# Mutating a nanobody against an Acetobacteraceae protein

Target, an Acetobacteraceae protein of unassigned function (possibly one domain of it): MTTFKAFVPFGPDAQVQTIDQMTVENDPKRVSVYGRLDITHDQAGLDKARALSALLDAIVARLEAATALPEHTSSSPNTHPMNNPFA

Starting nanobody (VHH): QVQLVETGGGLVQPGGSLRLSCTASGFNAVEYFMNWVRQAPGKGLEWLSRIIGKSANTKYADSVKGRFTISRDNAKNTLYLQMNSLQPDDTAVYFCARATFNLQLMGLEFDSWGQGTQVTVSS

Predicted complex (target, then binder):
């Protein structure tokens, strides 16, 4: 039995999904897209390009729906110096 | 608790117009692909139109482009289909459906449907 997981951008649960050599990681603060997806100049390439367009539309829809969209996420890399109690 | 309820169907003469409504509850409709799909008597499902995002990204099937307009009232969480220049072959049950993107399918998956509303175009 195969179950497909809906892509819910910035949803409450972490998701990691892969198609070909492209990975989409998704959690409440960010969506990361990396790797390689070849979009060949043929019908298969058109299908992949249409799918990527829908993926991005879903991400944009969630960003647009936010009541107050901050300029930066609070999960930005930690740049504050701190003592390492284990060092 | 996702629910979709279509209203606004009825009998209309050829060349007439009709506006369907779909009220969504249990989710925010701007965050999903919201769709209109119809089923003519004895036929399969035919996708007509979709909308997503606050900026209203829309798409239409060629068969209805120019005659039908999808829109949404975000305050009411309600989807509309304005249908103009109706002809007898537009007779069908019209469904509102929610879809999400599915990476493994590389496409949309319809995960919630309304009960449908009947549109009959007849003199």
């Amino acid at each position: 039995m195969t179950t497909f997981k809906a892509f819910v951008p910035f949803g409450p649960d972490a998701q990691v999904q892969t198609i070909d050599q492209m990975t989409v990681e998704n959690d409440p603060k960010r969506v990361s897209v990396y790797g390689r997806l070849d979009i060949t100049h043929d019908q298969a390439g058109l299908d992949k390009a249409r799918a990527l367009s829908a993926l991005l539309d879903a991400i944009v829809a969630r960003l647009e729906a936010a009541t107050a969209l901050p300029e930066h996420t609070s999960s930005s890399p930690n740049t504050h110096p701190m003592n390492n109690p284990f060092a | 608790q996702v629910q979709l309820v279509e209203t606004g169907g009825g009998l209309v003469q050829p060349g007439g117009s009709l506006r369907l409504s779909c009220t969504a509850s249990g989710f925010n409709a701007v965050e999903y692909f919201m769709n209109w799909v119809r089923q003519a008597p004895g036929k399969g499902l035919e996708w007509l139109s979709r909308i997503i995002g606050k900026s209203a990204n829309t798409k239409y099937a060629d068969s209805v482009k120019g005659r039908f307009t999808i829109s949404r009232d975000n305050a009411k969480n309600t989807l509309y289909l304005q249908m103009n220049s109706l002809q007898p072959d537009d007779t069908a049950v019209y469904f509102c459906a929610r879809a999400t993107f599915n990476l493994q399918l590389m496409g949309l998956e319809f995960d919630s449907w309304g009960q449908g509303t009947q549109v009959t175009v007849s003199s």

The site combined a target helix, running through Lys48 to Ala65, with strand residues including Gln17, Ile19 and Val24 and a loop carrying Phe4 to Phe7. The binder's CDR1 and CDR2 lay along the helix, while CDR3 reached helix, strands and loop. Numbering was sequential along each chain and followed no antibody scheme.

All structures and binding changes were computed, not measured at the bench. Each variant was made from the current lead, initially the starting nanobody.

## 1. I52H

Predicted affinity after I52H stood far below that of the current lead. In CDR2, Ile52 had rested against Asp57, Ala58 and Ala61 of the target helix. With histidine, the binder could not be placed reliably. A polar ring probably suited this alanine-rich surface poorly.

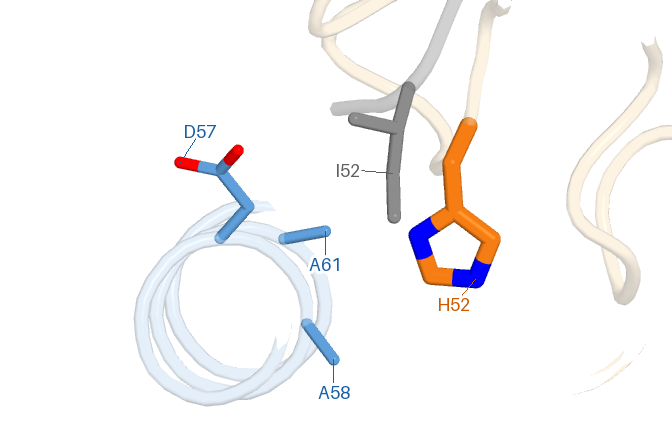
I52H, with the old side chain in gray, the new one in orange, and target Asp57, Ala58 and Ala61 in blue. The close-ups each come from a single predicted structure, whose polar contacts are dashed; only those that persist from model to model count as bonds in the text.

## 2. F101K

The F101K variant was predicted to bind far more weakly than the current lead. Phe101 in CDR3 had contacted target Phe7, Ala51, Ala54 and Leu55, and shared a backbone hydrogen bond with Phe7. Lysine left the binding mode uncertain, plausibly because burying a charge among these nonpolar residues is costly.

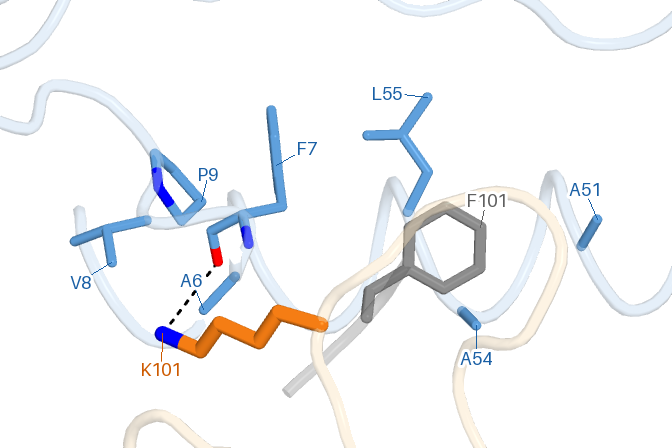
F101K beside target Phe7, Ala51, Ala54 and Leu55.

## 3. Y32K

Against the target, the Y32K form performed about on a par with the current lead in the prediction, and was not kept. Tyr32 in CDR1 had only grazed target Arg62, and lysine found no consistent partner. Binder Leu103 gained target Phe7 but lost Thr18 and Ile19, while binder Glu31 lost its packing against Arg62. These shifts apparently had little net effect.

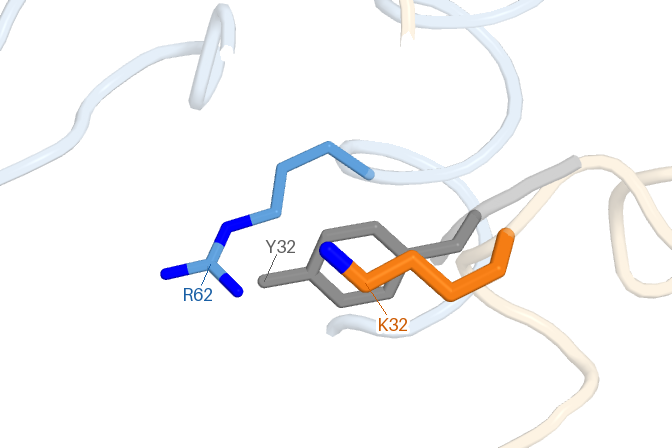
Y32K shown with target Arg62.

## 4. N102V

Computed affinity after N102V stood above that of the current lead, and the mutation was carried forward. Asn102 in CDR3 had leaned on target Phe4; valine kept that contact and added Lys5. A compact nonpolar side chain probably matched the aromatic ring of Phe4 better than a polar amide did.

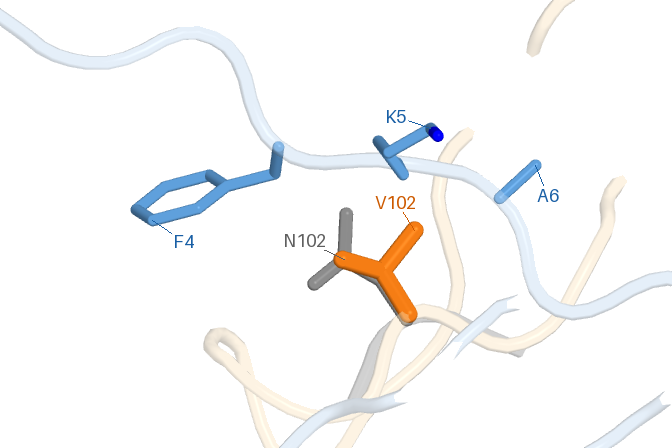
N102V beside target Phe4, Lys5 and Ala6.

## 5. F101I

Compared with the current lead, now carrying Val102, the F101I variant was expected to bind more weakly. Isoleucine preserved the backbone hydrogen bond to target Phe7 and the contacts with Phe7, Ala54 and Leu55, but no longer reached Ala51. Among other shifts, binder Leu103 gained a backbone hydrogen bond to target Gln17, and binder Ser55 lost one to target Glu64. Hydrophobicity alone seemed insufficient here, with the larger, flat ring filling the space better.

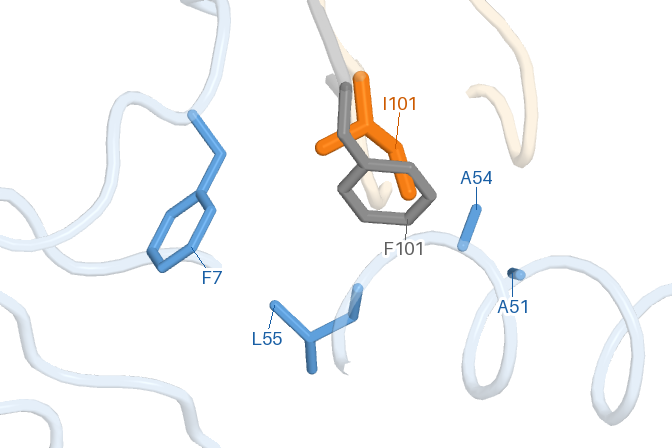
F101I among target Phe7, Ala51, Ala54 and Leu55.

## 6. M106G

The M106G form was predicted to perform far worse than the current lead. Met106 in CDR3 had stretched between target Ile19 on a strand and Lys48 and Ala51 on the helix. Glycine retained only a faint contact with Ala51. Removing the side chain probably left that space empty and may also have loosened the loop.

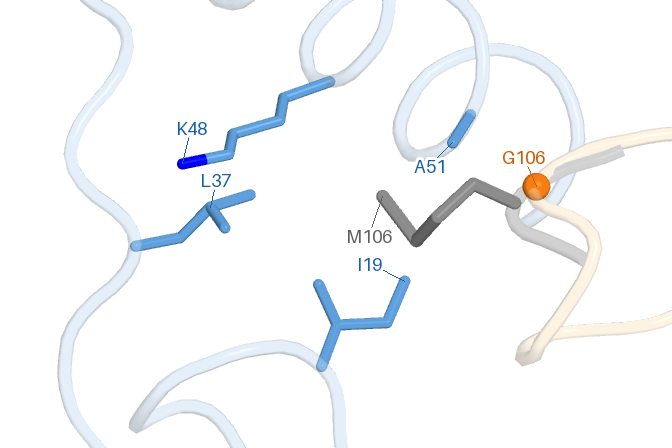
M106G with target Ile19, Leu37, Lys48 and Ala51.

## 7. L103S

Modelled affinity after L103S fell far below that of the current lead. Leu103 in CDR3 had covered target Gln17, Thr18, Ile19 and Val24, and the serine variant gave no dependable complex. A small hydroxyl side chain presumably could not replace leucine's nonpolar bulk over the strands.

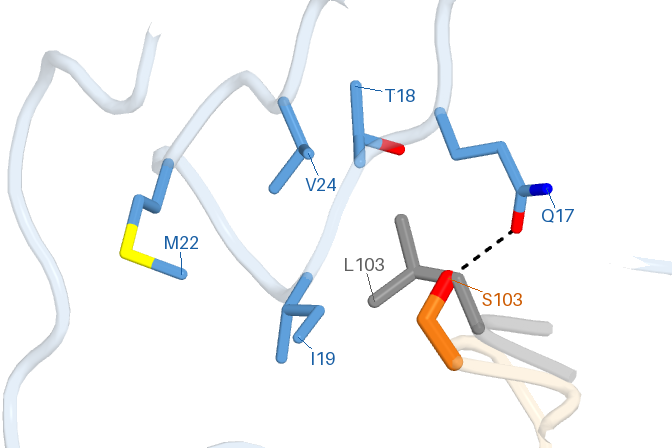
L103S beside target Gln17, Thr18, Ile19 and Val24.

## 8. E31L

The E31L variant was predicted to bind more tightly than the current lead and replaced it. Glu31 in CDR1 had contacted target Arg62 and Ala65, forming a salt bridge with the arginine. Leucine kept only the packing against Arg62, so the contacts alone did not explain the gain. Exposed salt bridges often contribute little, and leucine may have covered the arginine's aliphatic stem at a lower cost in shed water.

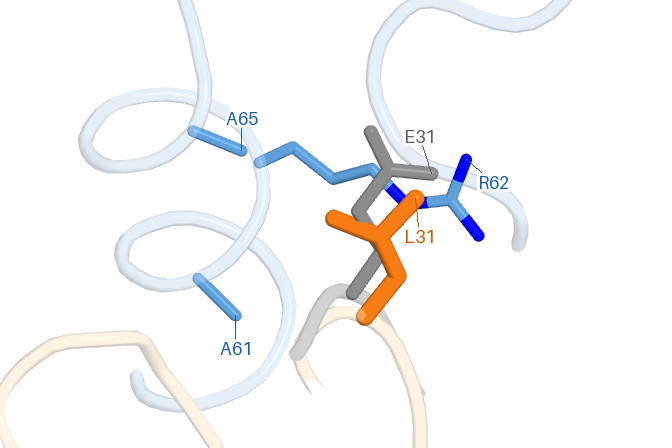
E31L beside target Ala61, Arg62 and Ala65.

## 9. I52Y

In the prediction, the I52Y form performed far worse than the current lead, which now held Leu31 and Val102. Binder Ile52 had sat against target Asp57 and Ala61, whereas tyrosine yielded no trustworthy arrangement of the two proteins. Together with the histidine result, this suggested too little room for a ring against the helix.

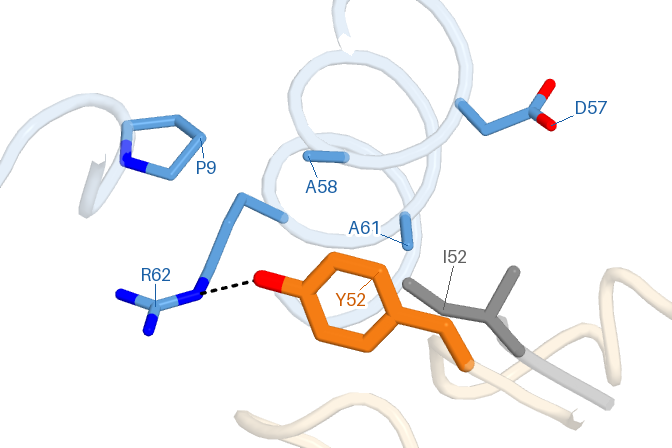
I52Y with target Asp57, Ala58, Ala61 and Arg62.

## 10. I52V

Expected affinity after I52V stood below that of the current lead. The shorter valine only brushed target Asp57 and Ala61, where isoleucine had made full contact. Binder Arg50 gained a salt bridge to Asp57 and binder Phe33 reached target Ala58, while binder Met106 lost target Lys48. The position appeared sensitive to size in both directions, although trimming cost less than adding a ring.

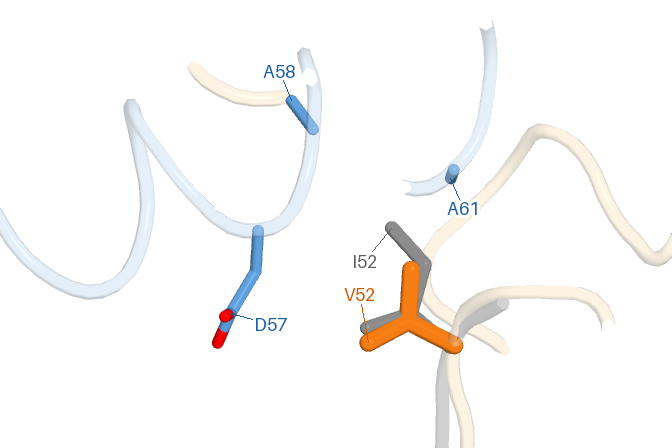
I52V beside target Asp57, Ala58 and Ala61.

## 11. L31Y

Set against the current lead, the L31Y variant was computed to bind more weakly. Binder Leu31 had contacted only target Arg62, and tyrosine extended to Ala65 as well. The wider footprint brought no benefit, perhaps because a rigid ring fitted this part of the helix less comfortably than leucine.

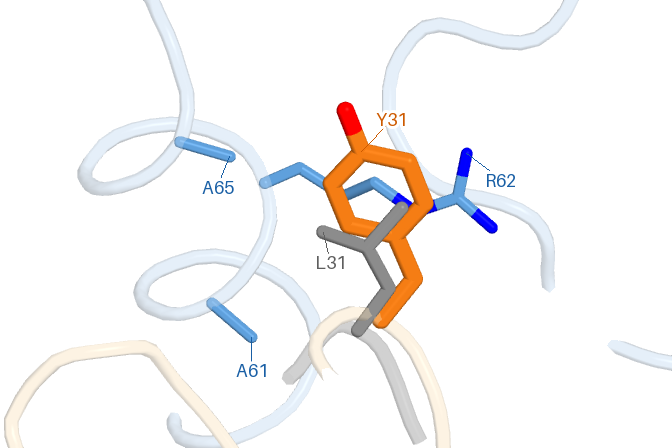
L31Y beside target Ala61, Arg62 and Ala65.

## 12. F101R

The F101R form was modelled as performing far worse than the current lead. Binder Phe101 had linked target Phe7 with Ala51, Ala54 and Leu55 on the helix; with arginine, no reliable placement emerged. As with lysine, the likely cause was a charge entering a nonpolar pocket.

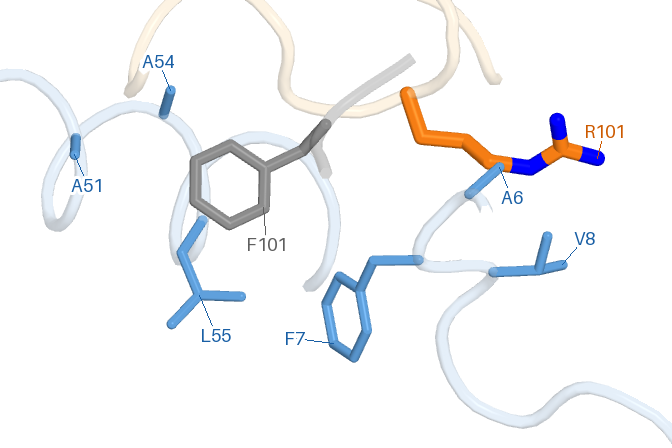
F101R laid onto the earlier design's pose, with target Phe7, Ala51, Ala54 and Leu55.

## 13. Y32Q

Predicted affinity after Y32Q lay below that of the current lead. Tyrosine and glutamine both made only glancing contact with target Arg62, and binder Phe33 gained target Ala58. The contacts did not explain the decline, particularly since lysine had been tolerated here in an earlier lead.

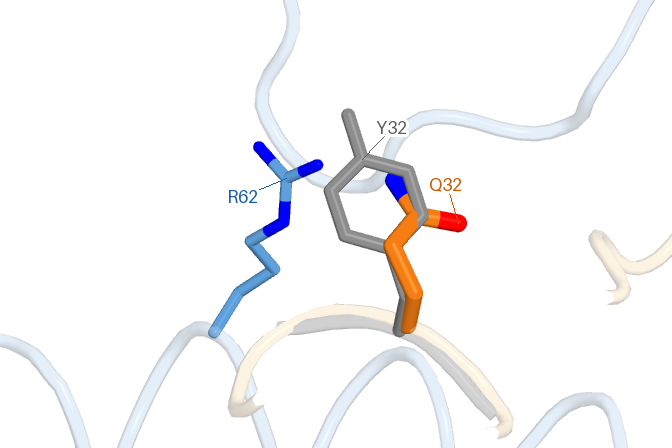
Y32Q shown with target Arg62.

## 14. V102W

The V102W variant was expected to bind far more weakly than the current lead. By this stage, binder Val102 contacted only target Phe4. Tryptophan spread across Phe4, Lys5 and Ala6, and binder Arg50 formed a salt bridge with target Asp57. These added contacts did not account for the loss, though the bulky indole may have strained the fit of CDR3 against the target loop.

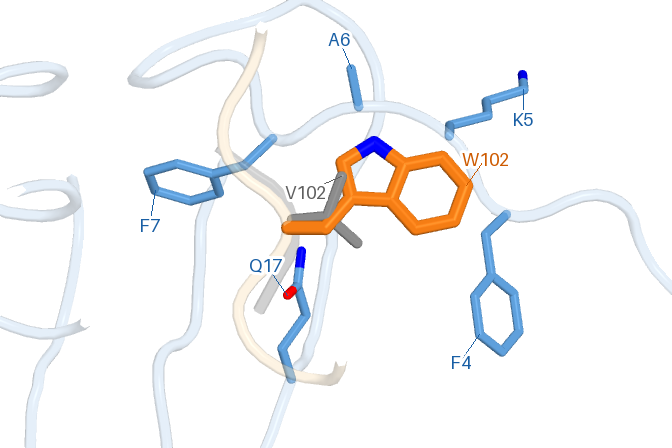
V102W with target Phe4, Lys5, Ala6 and Phe7.

## 15. M106I

Against the target, the I106-bearing M106I form was predicted to perform far worse than the current lead. Isoleucine retained methionine's contacts with target Ile19 and Ala51 but missed Lys48. Binder Thr100 also lost target Ala6, while binder Arg50 gained the salt bridge to target Asp57. A shorter side chain, branched near the backbone, probably could not reach as far between strand and helix.

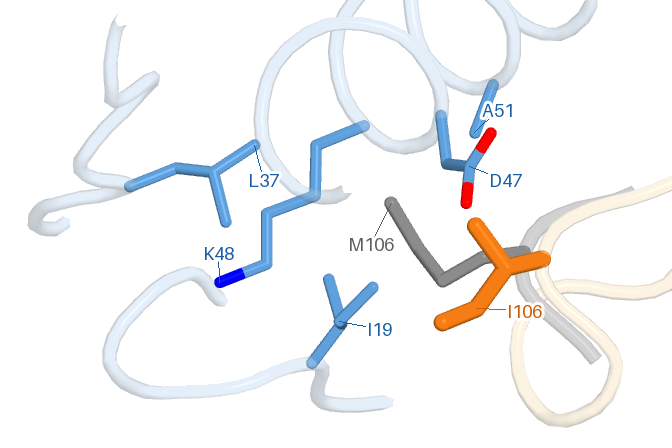
M106I among target Ile19, Leu37, Lys48 and Ala51.

## 16. L31F

Computed affinity after L31F stood below that of the current lead. Phenylalanine touched target Ala61 and Ala65 in addition to leucine's partner, Arg62. Since tyrosine had also fallen short, the drawback seemed to be ring size or shape rather than the tyrosine hydroxyl.

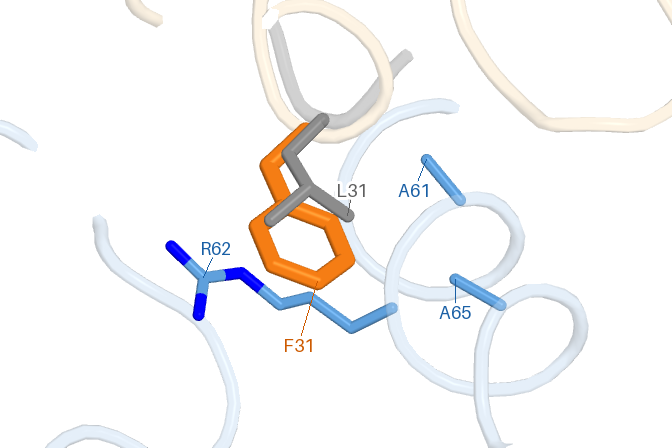
L31F beside target Ala61, Arg62 and Ala65.

## 17. M106F

The M106F variant was predicted to bind more tightly than the current lead and took its place. Phenylalanine kept methionine's contacts with target Ile19, Lys48 and Ala51 and added Met22, Leu37 and Leu52. Binder Phe33 gained target Ala58, and binder Leu103 exchanged target Ile19 for Phe7. The ring apparently filled a hydrophobic pocket that methionine had only partly occupied, consistent with the losses for glycine and isoleucine.

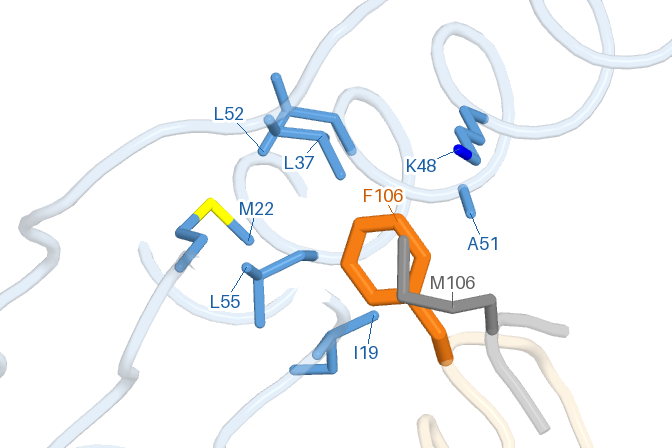
M106F among target Ile19, Met22, Leu37, Lys48, Ala51 and Leu52.

## 18. F33W

The F33W form performed far worse than the current lead in the prediction. Phe33 in CDR1 had lain across target Ala54, Asp57 and Ala58, but tryptophan retained only Asp57. The larger ring probably could not settle onto the shallow surface formed by the two alanines.

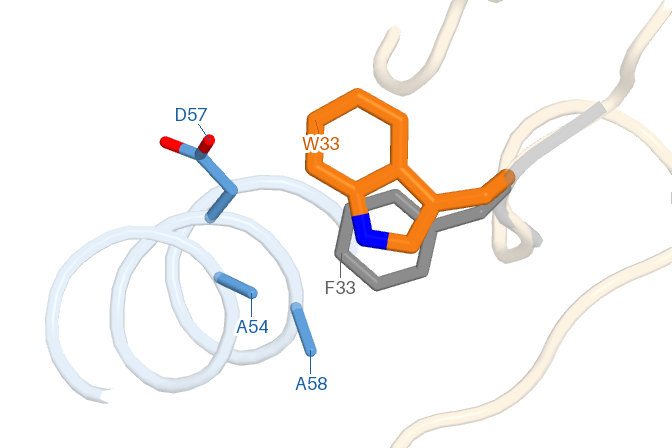
F33W beside target Ala54, Asp57 and Ala58.

## Final design and target preferences

The best design carried E31L, N102V and M106F: QVQLVETGGGLVQPGGSLRLSCTASGFNAVLYFMNWVRQAPGKGLEWLSRIIGKSANTKYADSVKGRFTISRDNAKNTLYLQMNSLQPDDTAVYFCARATFVLQLFGLEFDSWGQGTQVTVSS

Its predicted binding was far better than that of the starting nanobody, and its interface was modelled with confidence.

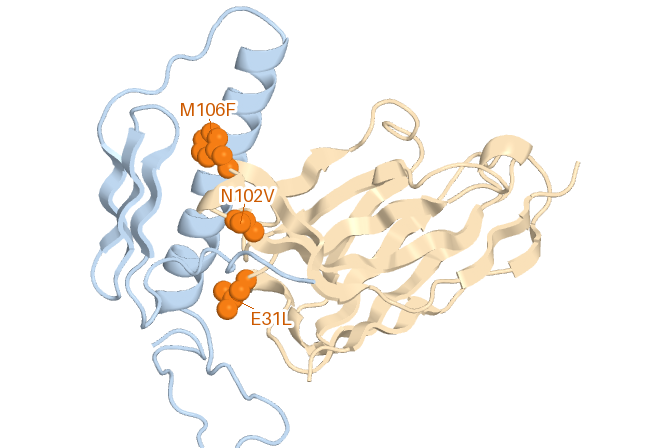
The whole final complex, with the target in pale blue, the binder in pale orange, and the side chains changed by E31L, N102V and M106F as orange spheres.

The predictions favored a hydrophobic CDR3 with phenylalanine at both 101 and 106. Binder Phe101 joined target Phe7 to the helix, supported by a backbone hydrogen bond, while binder Phe106 reached the pocket lined by target Ile19, Met22, Leu37 and Leu52. Between them, the preferred binder residues were a compact Val102 against target Phe4 and a nonpolar Leu103 against target Phe7, Gln17 and Val24.

Along the helix, the predictions favored closely sized nonpolar side chains on the binder: Leu31 against target Arg62, Phe33 over Ala54 and Ala58, and Ile52 against Asp57 and Ala61. Binder Lys54 and Ser55 supplied hydrogen bonds to target Glu64, although neither was varied.

The changes to avoid, by these predictions, were positive charge or isoleucine at 101, serine at 103, shorter side chains at 52 and 106, rings at 31 and 52, tryptophan at 33 and 102, and glutamine at 32. Extra bulk was favored at 106, where a pocket appeared to have room for it, but a broader footprint alone did not improve predicted binding.